# Designing a nanobody against a bacterial ribonuclease P protein

The target is the protein component of bacterial ribonuclease P, the enzyme that trims precursor tRNAs. The binding site includes a helical stretch, a face of another helix and an acidic loop near the C-terminus.

Target sequence: MASRGLSLPKEVRLRRSSEIVEVIRKGKIFRERDFSLFLLFKGEGPMRFGCIVPKRVGTAPKRNRIKRLVREVFRLNRGRLKEGFWMIVLVKQGAEGDSLRSWWERLEKVWREAGVMREDEEGSPSSSDLL

Starting nanobody: QVQLVESGGGLVQAGGSLRLSCAASGSTSPFARMGWYRQAPGKQRDFLAVIYLFGSTSYADSVKGRFTISRDNAKNTAYLQMNSLKVEDTAVYYCAADYDTSRDWDYWGQGTQVTVSS

In silico complex, binder last:
């Protein structure tokens, strides 16, 4: 895990059961072999994120590692994603807590398929760049 | 303290090539992304290329096909291979990096001059 200790702001976390249920019930589903992405358009606000790793996936240490990896991938990439959506990653049986690279590549692929990558992902220079 | 230092700039004839390097010091973690920009006198700083931690890239249309960004995570270094250089590519070239792909870059280098003569 990165030594910087950065964490997701609370306002971008989906933590309440009612919010999670809403995304799962109403959201568009993108199915992968070892996870599903649920995506619900809300129209405003930052991209919000939750990760669910059911007990059937494995032991608590394995589930916690997968959750940490998926959250870290989101944190590292949140500036690349469109605003106005709520997203749940539901991890399936067979998933591995193998590496940050593996989860980054798989999530990025699905994000592009889902159309939630920002078109201006290169970032903008600040107006104070003339220092 | 994180510092980015560009090198590899200089004078080159049109049609030639240069390879820029951006070495980071003071960082204990790889950056989520590294990028290259350039700025001609009196102009806004223009985006050129970005590379993410695990190798995906994006390029400005004006340099697509001529410039290639790469990185070496073990050395915490990014590179910009510039081929088929044109007089219009004359600028100060800046490296940028950040840890979380925020809209604002965390760090900028001091710049390296590239001059392309006809």
């Amino acid at each position: 895990m990165a030594s910087r200790g950065l964490s997701l702001p609370k306002e971008v976390r989906l933590r309440r059961s009612s919010e999670i249920v809403e995304v799962i019930r109403k959201g568009k589903i993108f199915r992968e072999r070892d996870f599903s992405l649920f995506l619900l358009f809300k129209g405003e606000g930052p991209m919000r994120f939750g990760c669910i790793v059911p007990k059937r996936v494995g032991t608590a240490p394995k589930r916690n590692r997968i959750k940490r990896l998926v959250r870290e991938v989101f944190r590292l990439n949140r500036g690349r994603l469109k605003e106005g959506f709520w997203m749940i990653v539901l991890v399936k049986q067979g998933a591995e807590g193998d590496s940050l690279r593996s989860w980054w590549e798989r999530l990025e692929k699905v994000w592009r398929e889902a159309g939630v990558m920002r078109e201006d992902e290169e970032g903008s220079p600040s107006s104070s760049d003339l220092l | 303290q994180v510092q980015l230092v560009e090198s590899g700039g200089g004078l080159v004839q049109a049609g030639g090539s240069l390879r820029l390097s951006c070495a980071a010091s003071g960082s204990t973690s790889p950056f989520a992304r590294m990028g290259w920009y350039r700025q001609a006198p009196g102009k806004q700083r223009d985006f050129l290329a970005v590379i993410y931690l695990f190798g995906s890239t994006s390029y400005a249309d004006s340099v697509k096909g001529r410039f290639t960004i790469s990185r070496d995570n073990a050395k915490n270094t990014a590179y910009l291979q510039m081929n088929s250089l044109k007089v219009e590519d004359t600028a100060v070239y800046y490296c940028a990096a950040d840890y979380d792909t925020s809209r604002d870059w965390d760090y900028w280098g001091q710049g390296t001059q590239v001059t392309v003569s006809s």

Residues are numbered sequentially along each chain, not by an antibody scheme. All structures and outcomes here come from computation, not experiment. Each round makes replacements in the nanobody's parent sequence, the best design up to that point.

## Round 1: P30G

Q: P30, in CDR1, has no steady target contact. What does glycine do there?

A: The replacement is predicted to be tolerated, ranking about level, and the parent sequence stays. G30 only grazes target L76, so the position probably contributes little.

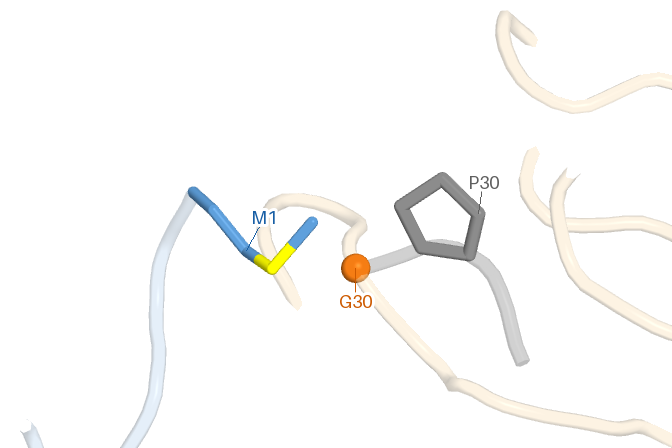
P30G near target M1, with the old side chain gray, the new one orange and the target's residues blue. Here and below, any dashes link polar atoms that lie close in one sampled model; a bond that most other predictions lack is treated as absent in the text.

## Round 2: L53F and Y99S

Q: L53 in CDR2 packs against target W104, and Y99 in CDR3 against target R4. How do phenylalanine and serine fare?

A: The pair ranks far worse and is dropped. No reliable pose emerges, so contacts cannot explain the result.

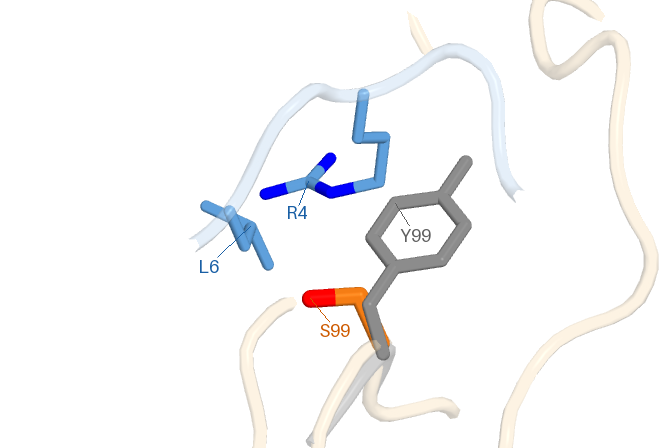
Y99S laid onto the parent's pose, near target R4 and L6.

## Round 3: Y52F and T101S

Q: Y52 in CDR2 rests on target R80 and hydrogen-bonds to the E121 backbone. T101 in CDR3 bonds to the target backbone at L76 and G79 and contacts L76, N77 and R80. What if they lose a hydroxyl and a methyl, respectively?

A: The design ranks better and becomes the parent sequence. F52 packs against target R80, W104 and E121, while S101 retains bonds to L76 and G79. Binder D100 gains a salt bridge to target R78, and Y99 trades target R4 for a backbone bond to R75. The trimmed side chains may let both loops settle more snugly.

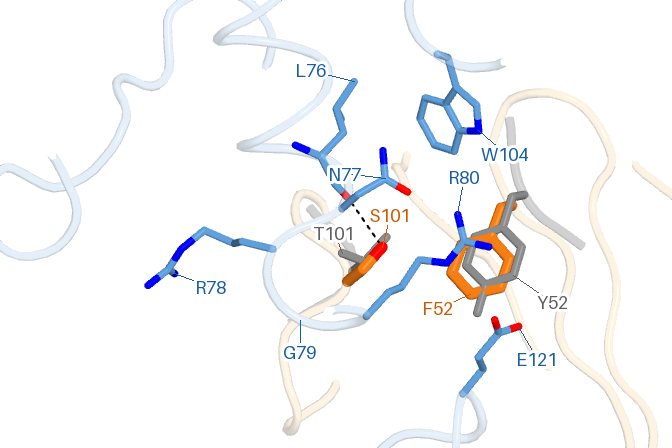
T101S and Y52F with target L76, G79, R80, W104 and E121.

## Round 4: S58K

Q: S58 in CDR2 only brushes target E121. What does lysine change?

A: This replacement is predicted to be advantageous and is carried forward. K58 forms a salt bridge with target E122, bonds to the E119 backbone and lies against E121. A long, positive side chain plausibly complements this acidic loop.

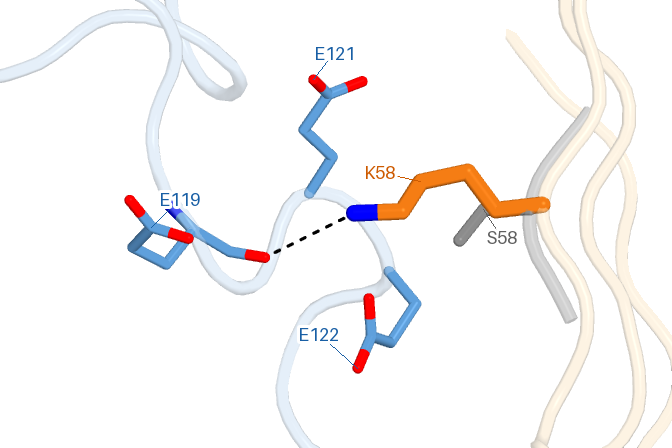
S58K with target E119, E121 and E122.

## Round 5: D100Q and R103W

Q: In CDR3, D100 shares a backbone hydrogen bond with target G79. R103 lies against the like-charged target R118, salt-bridges D120 and bonds backbone to backbone with S124. What follows from glutamine and tryptophan?

A: The variant ranks far lower, with no dependable pose, and is discarded. Two charges disappear together, and either loss could matter.

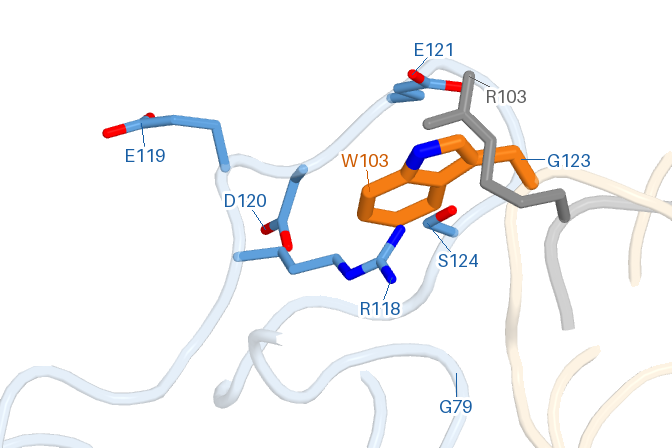
R103W with target R118, D120 and S124.

## Round 6: F52Y and S101T

Q: F52 contacts target R80 and W104, while S101 bonds to the L76 backbone and touches R80. With K58 present, how do the original residues compare?

A: They rank worse, so the parent sequence stands. Y52 keeps its packing and T101 adds contacts, but binder Y99 and D100 lose their bonds to target R75 and G79. The extra atoms may unsettle the neighbouring CDR3 backbone.

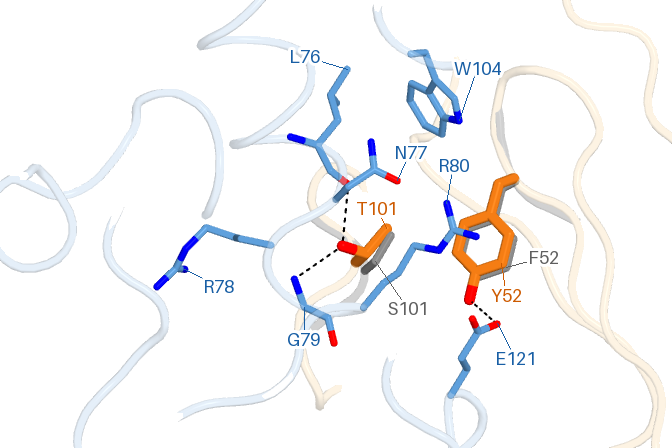
S101T and F52Y with target L76, G79, R80 and W104.

## Round 7: F52W and F54M

Q: F52 sits on target R80 and W104, and F54, also in CDR2, on L100, R101 and W104. What do tryptophan and methionine bring?

A: Together they are predicted to be severely damaging and are not kept. M54 touches the same residues, but W52 leaves target W104 for E121 and E122. Binder R33 and Y37 lose bonds to the acidic loop, which the larger ring may crowd.

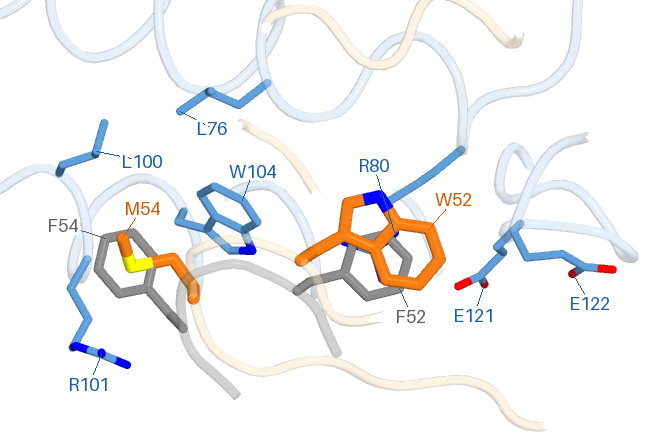
F52W and F54M with target R80, L100, R101, W104, E121 and E122.

## Round 8: F54D and R103Y

Q: F54 covers target L100, R101 and W104, while R103 pairs with target D120. How do aspartate and tyrosine compare?

A: They rank far worse and are set aside. No credible pose is found, though placing a charge on a largely nonpolar patch and removing a salt bridge could both be costly.

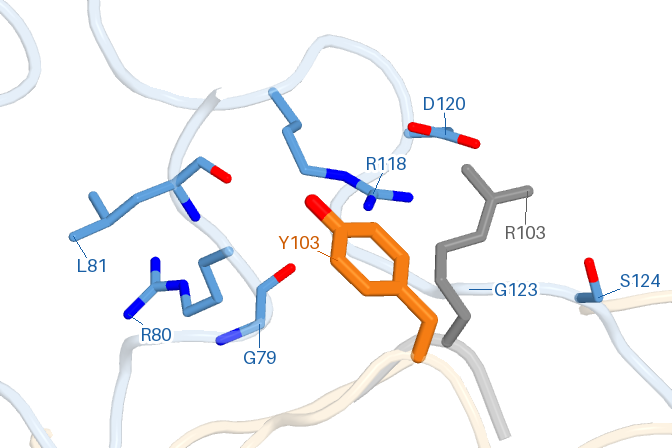
R103Y laid onto the parent's pose, near target R118, D120 and S124.

## Round 9: S29I and D104G

Q: S29 in CDR1 grazes target S3 and L6, and D104 in CDR3 has no steady contact. What happens with isoleucine and glycine?

A: The design ranks far lower and is dropped. I29 packs against target L6, but the pose shifts and binder R33, Y37 and F47 lose contacts with target E121 and E122. The new contact may pull the nanobody aside, or glycine may loosen CDR3.

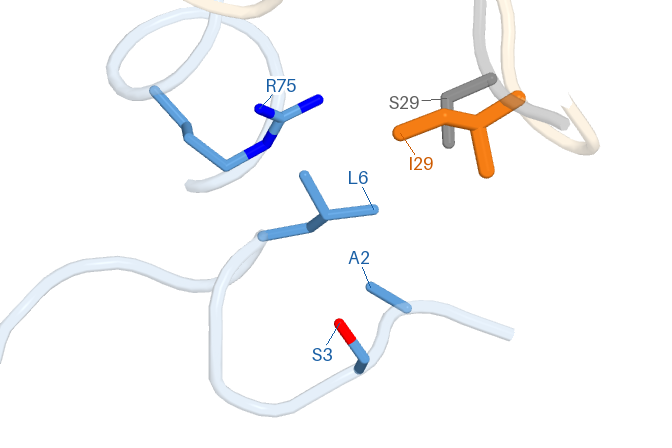
S29I with target S3, L6 and R75.

## Round 10: S56N and R103I

Q: S56 in CDR2 hydrogen-bonds to target E108, and R103 engages target R118, D120 and S124. What is the effect of asparagine and isoleucine?

A: The predicted damage is large, and the parent sequence remains. Both new residues make only glancing contact, the pose moves, and binder R33 and Y37 lose bonds to the acidic loop. Isoleucine cannot replace the salt bridge, which may contribute.

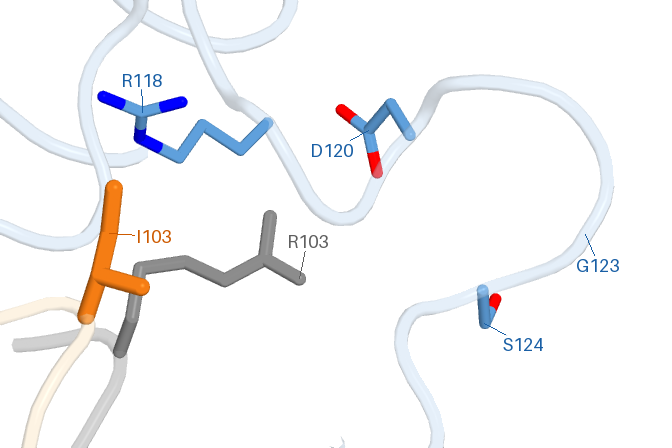
R103I with target R118, D120 and S124.

## Round 11: T28L and F54Q

Q: T28 in CDR1 just reaches target M1, while F54 packs against target L100, R101 and W104. How do leucine and glutamine perform?

A: They rank far worse, yield no trustworthy pose and are discarded. Losing the well-packed ring seems the likelier cause, though it is not tested alone.

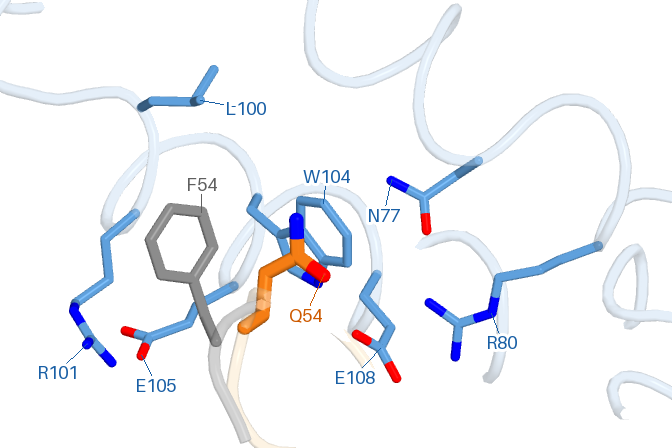
F54Q laid onto the parent's pose, near target L100, R101 and W104.

## Round 12: L53M and W105Y

Q: L53 contacts target W104, and W105 in CDR3 hydrogen-bonds to the target's E122 backbone. Where do methionine and tyrosine lead?

A: The pair ranks higher and becomes the parent sequence. M53 spans target L76 and W104, and Y105 preserves the bond. Binder R33, V50 and K58 now pack against target E122, although F52 leaves W104 and Y99 loses its bond to R75. Methionine's flexible reach and a smaller ring at 105 may both improve the fit.

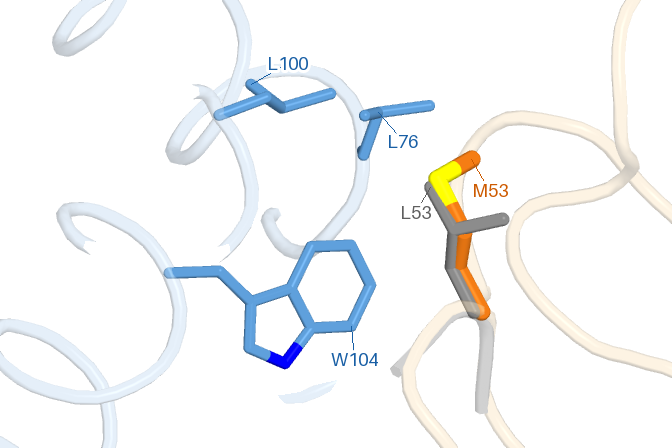
L53M with target L76, L100 and W104.

## Round 13: A32G and G55S

Q: A32 in CDR1 rests on target L76, while G55 in CDR2 has no steady contact. What do glycine and serine do?

A: The variant ranks lower and is not kept. G32 only skims target L76 and W104, S55 gains nothing, and binder R33 and K58 stop packing against target E122. Alanine's methyl may fill a useful space, or the CDR2 turn may need glycine.

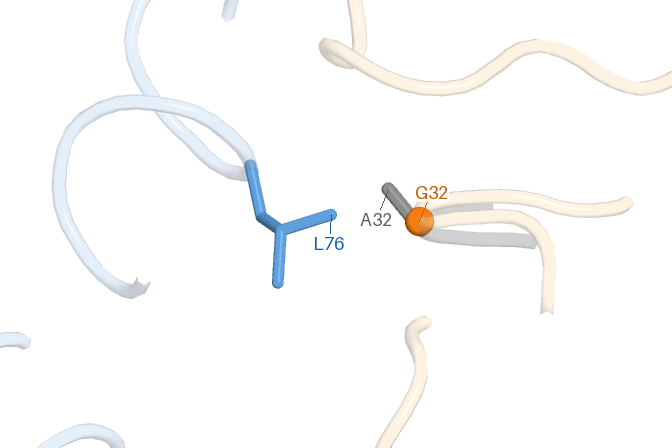
A32G beside target L76.

## Round 14: Y99Q and D100W

Q: Y99 brushes target R75 and L76, while D100 salt-bridges target R78 and bonds to G79. What comes of glutamine and tryptophan?

A: These replacements are predicted to be strongly damaging and are dropped. Both barely reach the target, and binder R33 and S101 lose contacts too. Tryptophan cannot pair with target R78 as aspartate does, a plausible part of the cost.

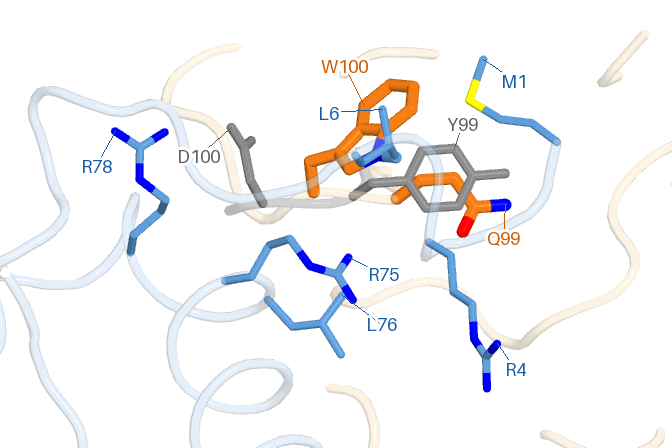
D100W and Y99Q with target R75, L76 and R78.

## Round 15: T57A and S102G

Q: T57 in CDR2 has no steady contact, and S102 in CDR3 grazes target G79 and G123. What does shortening them do?

A: The ranking hardly moves, and the parent sequence stays. Neither position gains a contact, suggesting that both are peripheral. Binder K58 switches its salt bridge from target E122 to E121, and R33 loses its hold on E122.

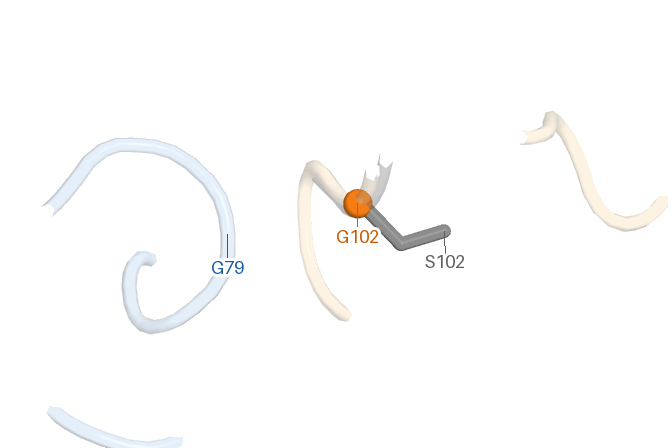
S102G beside target G79.

## Round 16: S29P and R103M

Q: S29 now has no steady contact, while R103 still engages target D120 and S124. How do proline and methionine fare?

A: They rank far worse, without a reliable pose, and are set aside. Every replacement of R103 so far removes its charge and fares badly, which suggests the charge matters, although each comes with a second change.

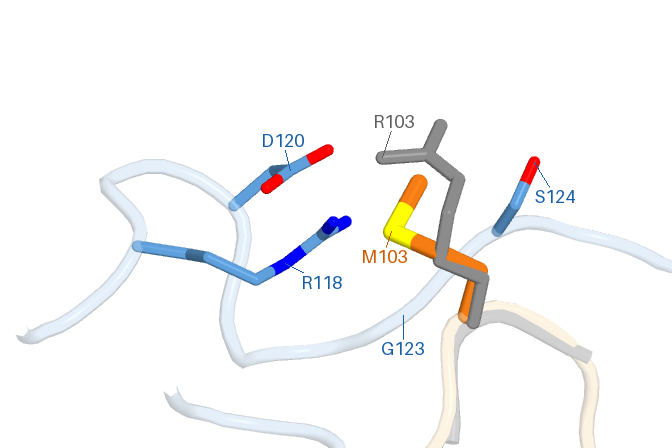
R103M laid onto the parent's pose, near target R118, D120 and S124.

## Round 17: R33K and F52Y

Q: R33 in CDR1 bonds to the target backbone at E121 and E122, and F52 packs against target R80 and E121. What do lysine and tyrosine change?

A: The design ranks far lower and is discarded. K33 salt-bridges target E122 and Y52 hydrogen-bonds to it, but the backbone bonds from position 33 vanish, as does binder K58's salt bridge. Arginine's branched tip may grip this backbone better than lysine's single amine.

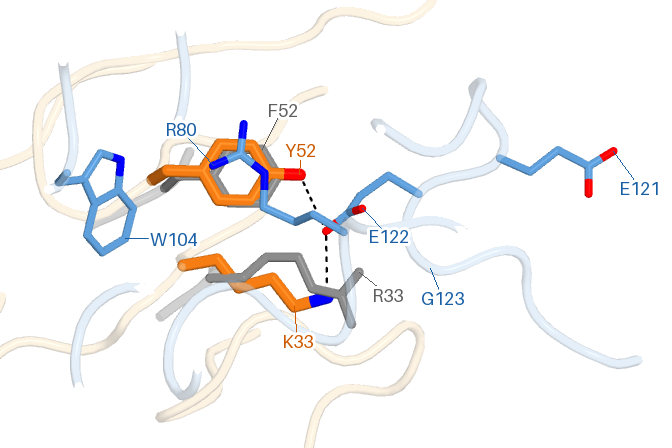
F52Y and R33K with target R80, E121 and E122.

## Round 18: S29G and F52Y

Q: S29 has no steady contact, and F52 lies against target R80 and E121. What happens with glycine and tyrosine?

A: The pair ranks worse and is not adopted. G29 makes no steady contact and Y52 bonds to the target's E121 backbone, but binder D100 loses its salt bridge to target R78. The hydroxyl may nudge the interface out of register, though tyrosine is never tested alone.

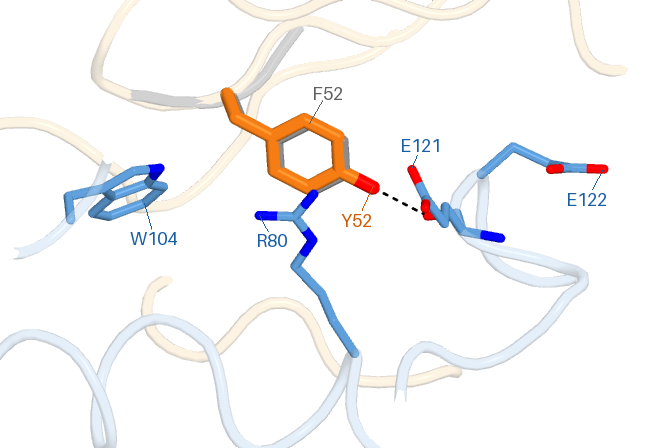
F52Y with target R80, W104, E121 and E122.

## What this target wants from a binder

The best design comes from round 12 and carries Y52F, L53M, S58K, T101S and W105Y. It ranks far better than the start, with a confidently predicted interface.

Final sequence: QVQLVESGGGLVQAGGSLRLSCAASGSTSPFARMGWYRQAPGKQRDFLAVIFMFGSTKYADSVKGRFTISRDNAKNTAYLQMNSLKVEDTAVYYCAADYDSSRDYDYWGQGTQVTVSS

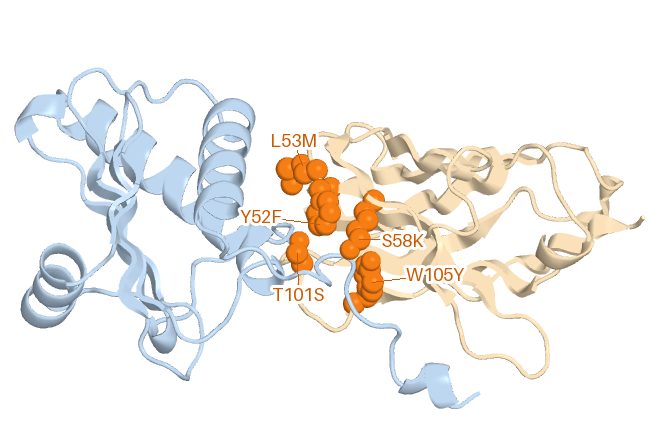
The final complex, with the target pale blue, the binder pale orange and side chains that differ from the start as orange spheres.

On the target's helices, the predictions favor nonpolar packing: binder A32 against L76, M53 across L76 and W104, F54 on L100, R101 and W104, and F52 against R80. They also favor an acidic binder D100 opposite target R78, and a small S101 bonding to the target backbone.

At the acidic loop, they favor positive charge and hydrogen-bond donors. Binder K58, the only gain traced to a single replacement, pairs with target E122, and R103 pairs with target D120. Binder R33, Y37 and Y105 hold the loop's backbone, while framework R45, F47 and W108 pack against the loop.

The predictions argue against uncharged residues at binder positions 100 and 103, losing the ring at 54, and tyrosine or tryptophan at 52, although all of this evidence comes from paired replacements. A new contact tends not to help when the existing hold on the acidic loop is lost.